Interviewer: The target is a DUF6907 domain-containing protein from Streptomyces: MQNNVPPPCARLDGQCTGEHCGDRGDPREPIHHGPEHGLNVSFADHPLIPFQLTQWEDEQPRLTVYAGRVWPDLTVAQVDELLVAFDQYTGALRVAREHLARAAAEDDAGRFVARHFPQISAFLTSEREREAGR

The starting nanobody, numbered sequentially like the target, is: EVQLVESGGGLVQPGGSLRLSCVGSGRISGFIATGWYRQAPGQEPEFLARIRRSGKKIYADSVKGRFTISRDLAKSTVYLQMDYLKPEDTAVYYCNALVPGTFREAWGQGTQVTVSS

Structure prediction before any mutation:
């Protein structure tokens, strides 16, 4: 229940909720996710066009965007509310984009080190394994 | 509410083949991943294969080379092609999907596969 706060998770630049990783996740194929963002409007019972950062531990982070609800016809007032929600949505999406870009830059640097400095790459891998063991 | 329905199980001789199907009530392309597990009597469930939203396929070592996961997005269906079947493959086979947002797992009811001479 909500009284149990998940432990912090550093994945996704600290955006991971911790709700489905570590001791709370599936150890067979671990995955991390950030909070859900979406168009939050009073006339929908779920955020519209929601997205969240996601990362399988063996892959780079991605943005998962999902939709599937039938939209009702909207009044002028509801369209006005939707426009305000779009401002907030765009802000969250820009932040998510920056997290993806940072991860891509780190992956490129890691491949360069592994290709040209294999001894350093092996050392860094063993350090991550020691820390994961804790 | 997400519902998954497996089909294609049955009785087959050793060395034979079967193709299992999993049809979802939601769009398969919307799930984070869809996969297959099996459970023989008195044993823990065993992961077999998963296809991620990206199309990446993951296989358990025990079935790699014999089982192939695939999907048909137009039919909202995920398949498990099982070749060179052995008596040890006898089990109930389950389809499973990881739902975005809540990351809740959805499970089918299972389909029986029996491999016997």
């Amino acid at each position: 229940m909500q009284n149990n706060v998940p432990p912090p998770c550093a994945r996704l630049d600290g955006q991971c909720t911790g709700e489905h990783c570590g001791d709370r996740g599936d150890p067979r194929e671990p995955i991390h996710h950030g909070p859900e963002h979406g168009l939050n409007v009073s006339f929908a019972d779920h955020p519209l066009i929601p997205f969240q950062l996601t990362q399988w531990e063996d892959e780079q982070p991605r943005l998962t965007v999902y939709a599937g609800r039938v939209w009702p016809d909207l009044t002028v007032a509801q369209v006005d509310e939707l426009l305000v929600a779009f401002d907030q949505y765009t802000g969250a999406l820009r932040v998510a984009r920056e997290h993806l870009a940072r991860a891509a830059a780190e992956d490129d640097a890691g491949r360069f080190v592994a290709r040209h400095f294999p001894q350093i790459s092996a050392f860094l891998t063993s350090e991550r394994e020691r820390e994961a063991g804790r | 509410e997400v519902q998954l329905v497996e089909s294609g199980g049955g009785l087959v001789q050793p060395g034979g083949s079967l193709r299992l199907s999993c049809v979802g009530s939601g769009r398969i392309s919307g799930f984070i991943a869809t996969g297959w597990y099996r459970q023989a009597p008195g044993q823990e469930p065993e992961f077999l294969a998963r296809i991620r939203r990206s199309g990446k396929k993951i296989y358990a070592d025990s079935v790699k080379g014999r089982f192939t996961i695939s999907r048909d997005l137009a039919k909202s269906t995920v398949y498990l092609q099982m070749d060179y079947l052995k008596p040890e493959d006898t089990a109930v086979y389950y389809c499973n999907a990881l739902v975005p947002g809540t990351f809740r797992e959805a499970w089918g009811q299972g389909t029986q596969v029996t491999v016997s001479s």

Designer: Every structure and binding outcome here is computed, not measured.

Interviewer: The first variant has phenylalanine in place of Arg52, in the binder's CDR2. That arginine forms salt bridges with the target's Glu29, Asp58 and Glu59, and rests against Trp56. Which binds more tightly, the variant or our starting template?

Designer: The template is predicted to. The variant has no reliable binding pose, probably because a neutral ring cannot pair with those acidic side chains.

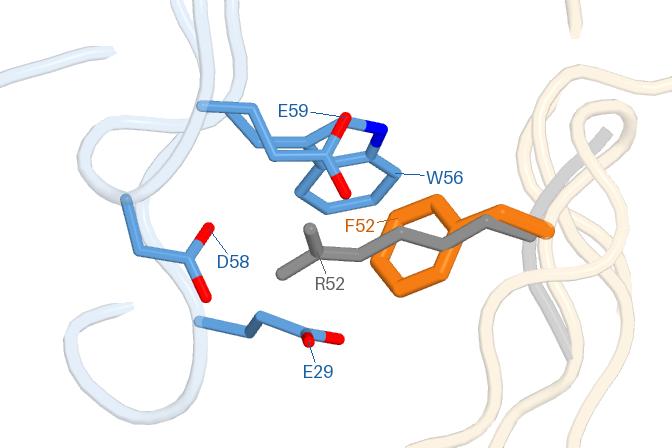
Phenylalanine (orange) in place of Arg52 (gray), overlaid on the template's pose near target residues Glu29, Trp56, Asp58 and Glu59 (blue). Only one of the repeated predictions is pictured each time, with dashes for its possible hydrogen bonds; only those that persist from model to model count as bonds in the text.

Interviewer: Serine in place of the same Arg52: good idea or bad?

Designer: Bad; predicted binding drops, and the placement is again uncertain. Serine is polar, but likely too short to span the acids, and it has no charge.

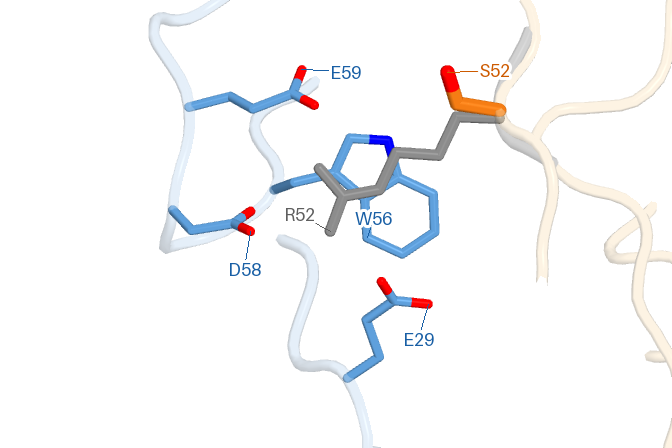
Serine in place of Arg52, overlaid on the template's pose near the target's Glu29, Trp56, Asp58 and Glu59.

Interviewer: What's the verdict on isoleucine in place of Arg52?

Designer: Unfavorable: weaker predicted binding, with no dependable pose. A hydrophobic side chain might suit the target's Trp56, but it cannot replace the salt bridges.

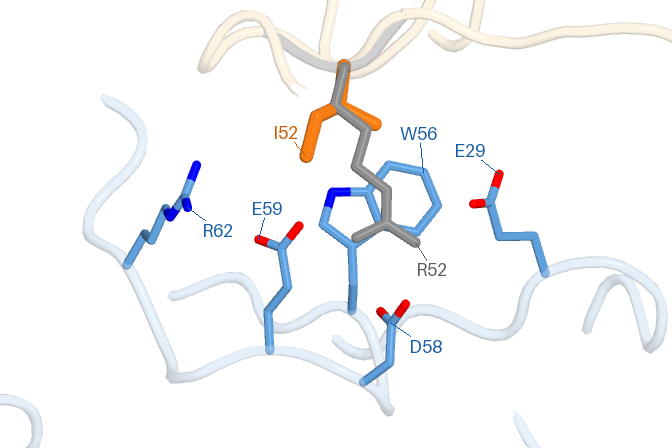
Isoleucine in place of Arg52, overlaid on the template's pose near the target's Glu29, Trp56, Asp58, Glu59 and Arg62.

Interviewer: Next is lysine in place of the binder's Arg50, a CDR2 residue that lies against the target's Glu29 and forms a salt bridge with it. If I only keep improvements, does this qualify?

Designer: It doesn't; predicted binding is flat, so the template stays. Lysine still touches Glu29, but the salt bridge goes, as does a backbone hydrogen bond from the binder's Thr102 to the target's His20. Retaining a positive charge nearby may be enough.

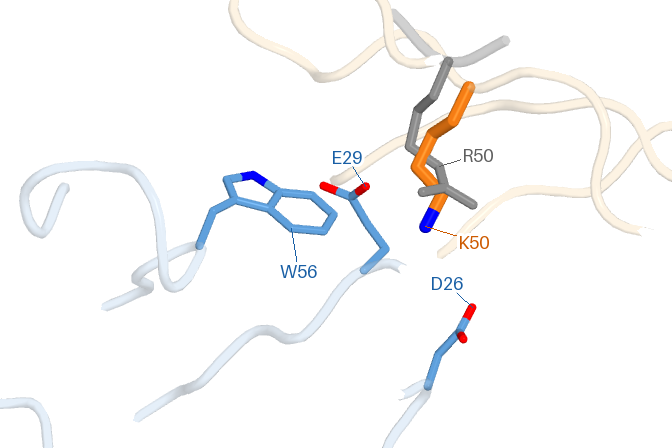
Lysine in place of Arg50, with the target's Asp26, Glu29 and Trp56.

Interviewer: Now leucine in place of Arg52, with histidine in place of Phe103 in CDR3. Besides the arginine's acidic partners, this involves the target's His20, Ile31, His33, Gln52 and Thr54, which surround the phenylalanine. Does the pair tend to improve or spoil binding?

Designer: It tends to spoil it in the prediction, leaving no trustworthy pose. Losing Arg52 could explain that alone, so histidine's share is unclear.

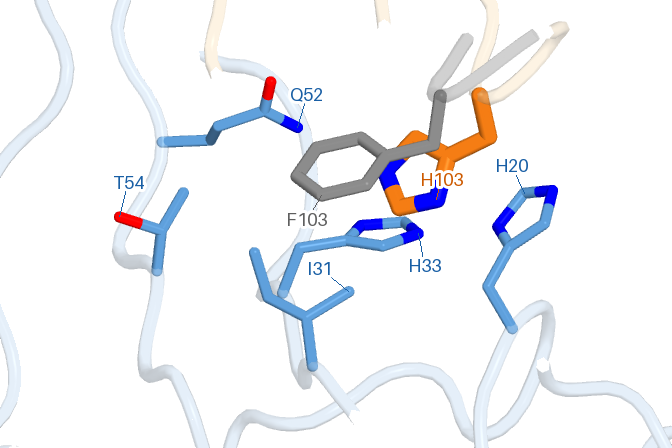
Histidine in place of Phe103, overlaid on the template's pose near the target's His20, Ile31, His33, Gln52 and Thr54.

Interviewer: Take arginine in place of Ser54 in CDR2, and phenylalanine in place of Pro100 in CDR3. The serine grazes the target's Arg62, and the proline sits against its Tyr66. Enhancing, neutral or detrimental?

Designer: Enhancing, by prediction, and this becomes the template. Phe100 reaches the target's Glu36, Pro50, Phe51, Gln52, Thr64 and Tyr66, while Arg54 lies against Arg62 despite their like charges. The binder's Arg53 gains contact with the target's Thr64, though Leu98 loosens from target Ile31 and Gly101 loses its backbone hydrogen bond to target Tyr66. The ring plausibly fills space that proline leaves empty, but neither mutation is tested alone.

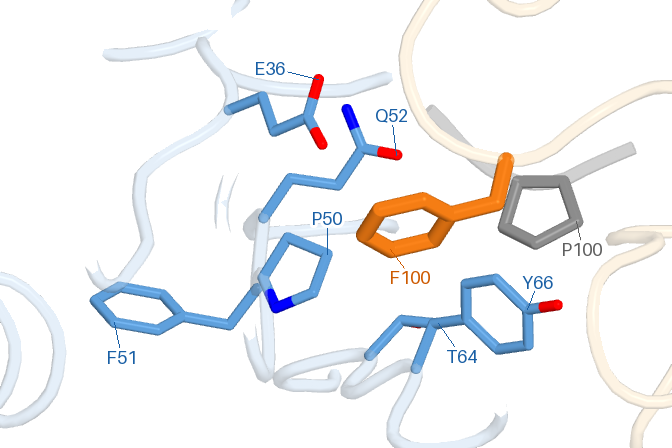
Phenylalanine in place of Pro100, with the target's Glu36, Pro50, Phe51, Gln52, Thr64 and Tyr66.

Interviewer: Compare that template with a variant carrying arginine in place of Phe103, the ring beside the target's Ile31 and histidines. Which binds more tightly?

Designer: The template, according to the prediction; the variant cannot be placed with confidence. That patch probably prefers a flat, nonpolar ring to a flexible, charged chain.

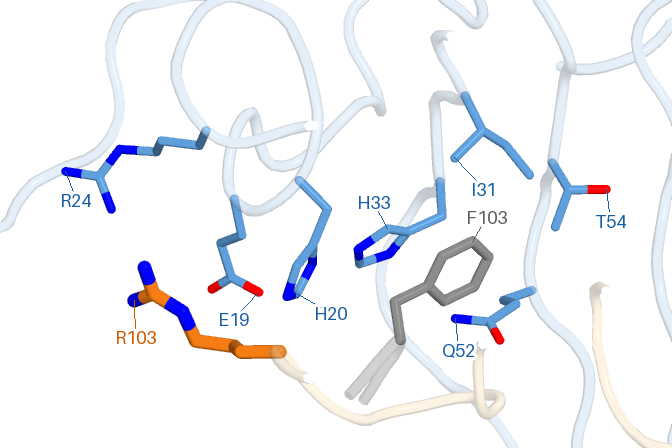
Arginine in place of Phe103, overlaid on the template's pose near the target's Glu19, His20, Arg24, Ile31, His33, Gln52 and Thr54.

Interviewer: What about phenylalanine in place of Arg52, plus arginine in place of Gly101 in CDR3? Arg52 holds its salt bridges here, and the glycine's backbone hydrogen-bonds to the target's Gln52. Good idea or bad?

Designer: Bad; predicted binding falls sharply, with no credible pose. The new arginine evidently fails to make up for the lost one. It may also crowd the loop, though this pair cannot establish that.

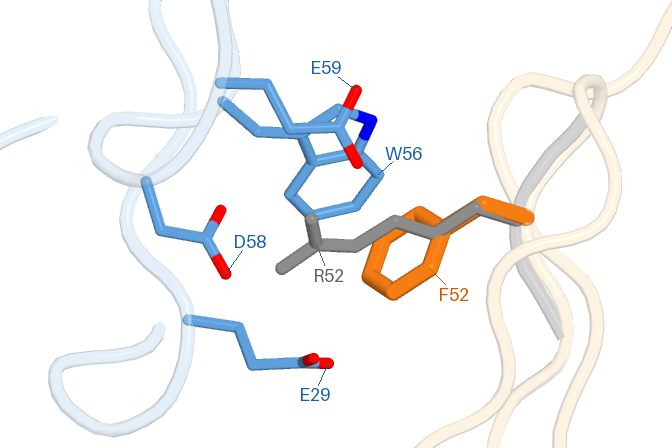
Phenylalanine in place of Arg52, overlaid on the template's pose near the target's Glu29, Trp56, Asp58 and Glu59.

Interviewer: In the binder's CDR1, Gly30 just brushes the target's Tyr66. What's the verdict on phenylalanine in its place?

Designer: Indifferent: no real predicted change, so the template stands. The ring settles against Tyr66, and the binder's Arg54 gains a salt bridge with the target's Glu59. The contacts don't explain why no benefit follows.

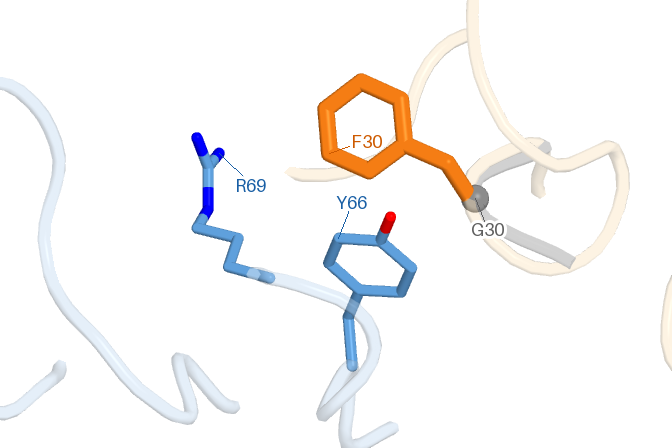
Phenylalanine in place of Gly30, with the target's Tyr66 and Arg69.

Interviewer: Then asparagine in place of Leu98, with histidine in place of Phe103, both in CDR3. The leucine lightly touches the target's Ile31 and Trp56, and the phenylalanine also meets Ile31. Does this qualify as an improvement?

Designer: It doesn't; predicted binding goes far down, and the pose is unresolved. Making both residues more polar may strip the hydrophobic cover from Ile31, but their effects cannot be separated.

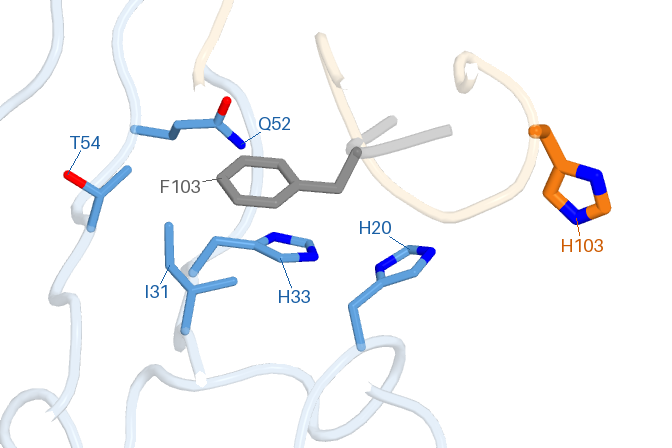
Histidine in place of Phe103, overlaid on the template's pose near the target's His20, Ile31, His33, Gln52 and Thr54.

Interviewer: Consider leucine in place of Phe100 and serine in place of Gly101. The ring fills the patch from the target's Glu36 to Tyr66, and the glycine bonds to its Gln52. Does that improve or spoil binding?

Designer: It is predicted to spoil it. Leucine keeps only Thr64 and Tyr66, and the binder's Phe103 loses the target's Thr54. Serine preserves the backbone bond and adds a hydrogen bond to Glu36, which apparently cannot offset the reduced packing.

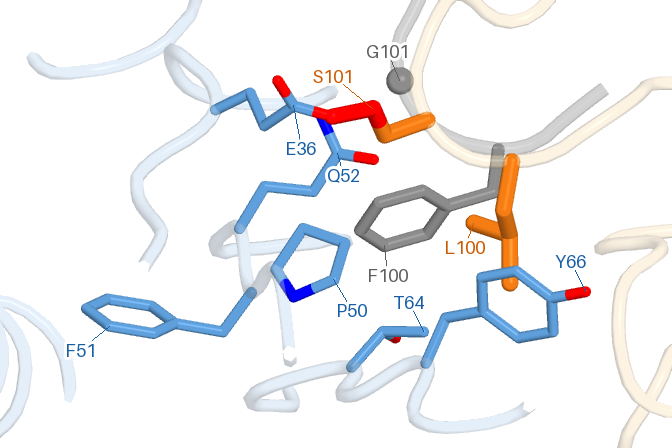
Leucine in place of Phe100 and serine in place of Gly101, with the target's Glu36, Pro50, Phe51, Gln52, Thr64 and Tyr66.

Interviewer: Classify serine in place of Arg27 in CDR1, with leucine in place of Ile58 in CDR2. The arginine skims the target's Gly68, and the isoleucine rests on its Glu29.

Designer: Enhancing in the prediction, so both mutations enter the template. Ser27 grazes the target's Tyr66, and Leu58 still rests on Glu29. Such small contact changes don't explain the gain or show which mutation supplies it.

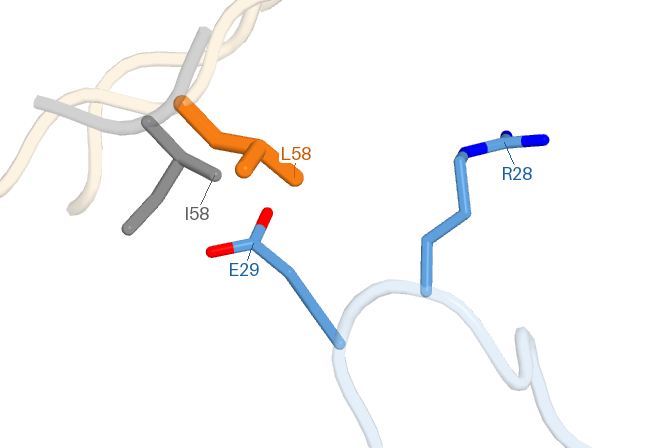
Leucine in place of Ile58, with the target's Arg28 and Glu29.

Interviewer: Now proline in place of Arg52, which still bridges the target's acids beside Trp56. Which binds more tightly, variant or template?

Designer: The template, by a wide predicted margin, and the variant has no convincing pose. Proline removes the charge, like the other replacements, and may also distort the CDR2 backbone.

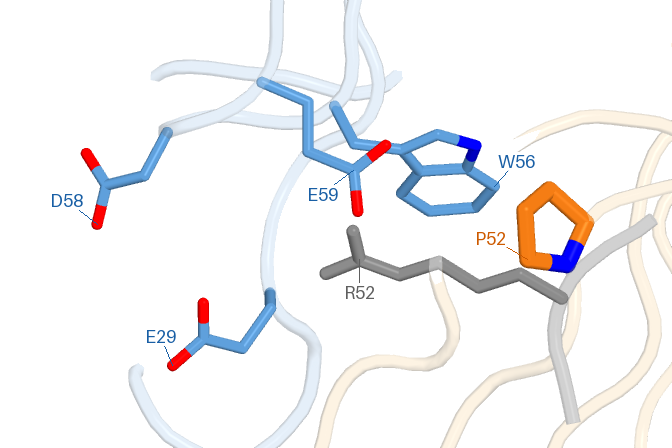
Proline in place of Arg52, overlaid on the template's pose near the target's Glu29, Trp56, Asp58 and Glu59.

Interviewer: Phenylalanine in place of Gly30 comes up again on this template, where the glycine still only brushes the target's Tyr66. Good idea or bad?

Designer: Good; predicted affinity rises, and it joins the template. The ring lies against Tyr66, a reasonable aromatic pairing. It did so before without benefit, so the gain may depend on Ser27 or Leu58, though the contacts don't show how.

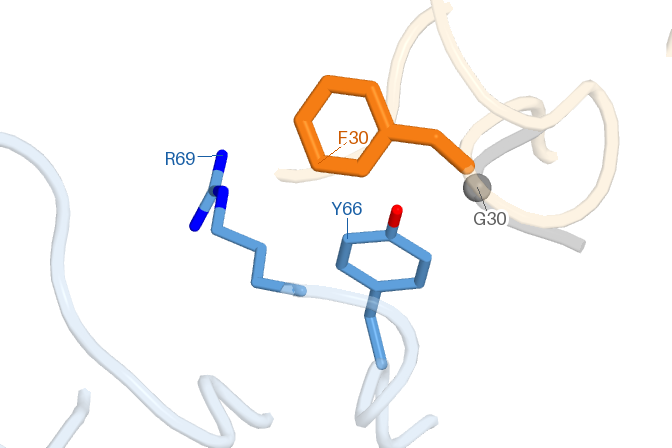
Phenylalanine in place of Gly30, with the target's Tyr66 and Arg69.

Interviewer: And the verdict on asparagine in place of Ser29, a CDR1 residue in faint contact with the target's Tyr66?

Designer: Favorable: stronger predicted binding, and it is carried forward. Asparagine's contact is just as faint, and the binder's Phe103 loses the target's Gln52, so the contacts offer no explanation.

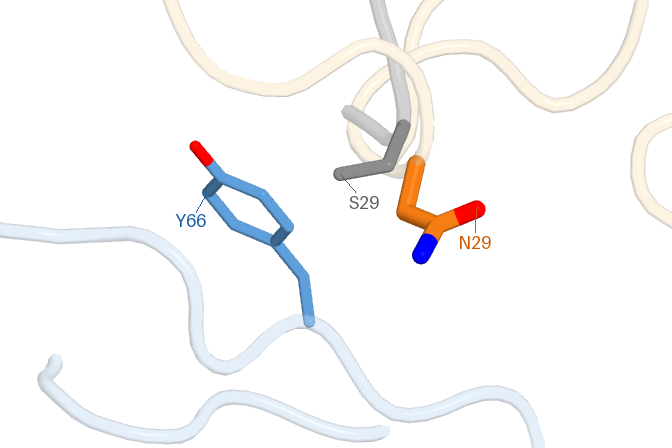
Asparagine in place of Ser29, with the target's Tyr66.

Interviewer: Which design is best overall?

Designer: That one, with Ser27, Asn29, Phe30, Arg54, Leu58 and Phe100. It has a confidently modelled interface and is predicted to bind far better than the start: EVQLVESGGGLVQPGGSLRLSCVGSGSINFFIATGWYRQAPGQEPEFLARIRRRGKKLYADSVKGRFTISRDLAKSTVYLQMDYLKPEDTAVYYCNALVFGTFREAWGQGTQVTVSS

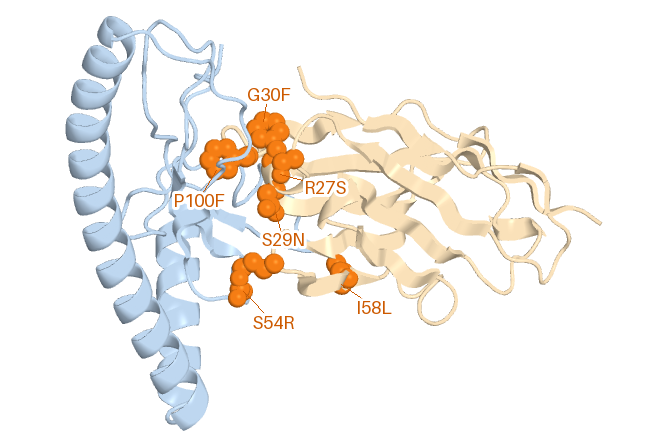
The final complex, with the target pale blue, the binder pale orange and side chains differing from the start as orange spheres.

Interviewer: What does this target want from a binder?

Designer: The predictions favor arginine at binder position 52, facing the target's Glu29, Asp58 and Glu59. They also favor phenylalanine at 103, against the target's His20, Ile31 and His33, and a large aromatic ring at 100, between its Pro50, Phe51 and Tyr66. Phenylalanine at binder position 30 can add packing on that tyrosine, depending on the background, while position 50 tolerates arginine or lysine.

They argue against neutral residues at 52, arginine at 103, making 98 and 103 polar together, and trading the ring at 100 for a smaller side chain and a neighboring hydrogen bond.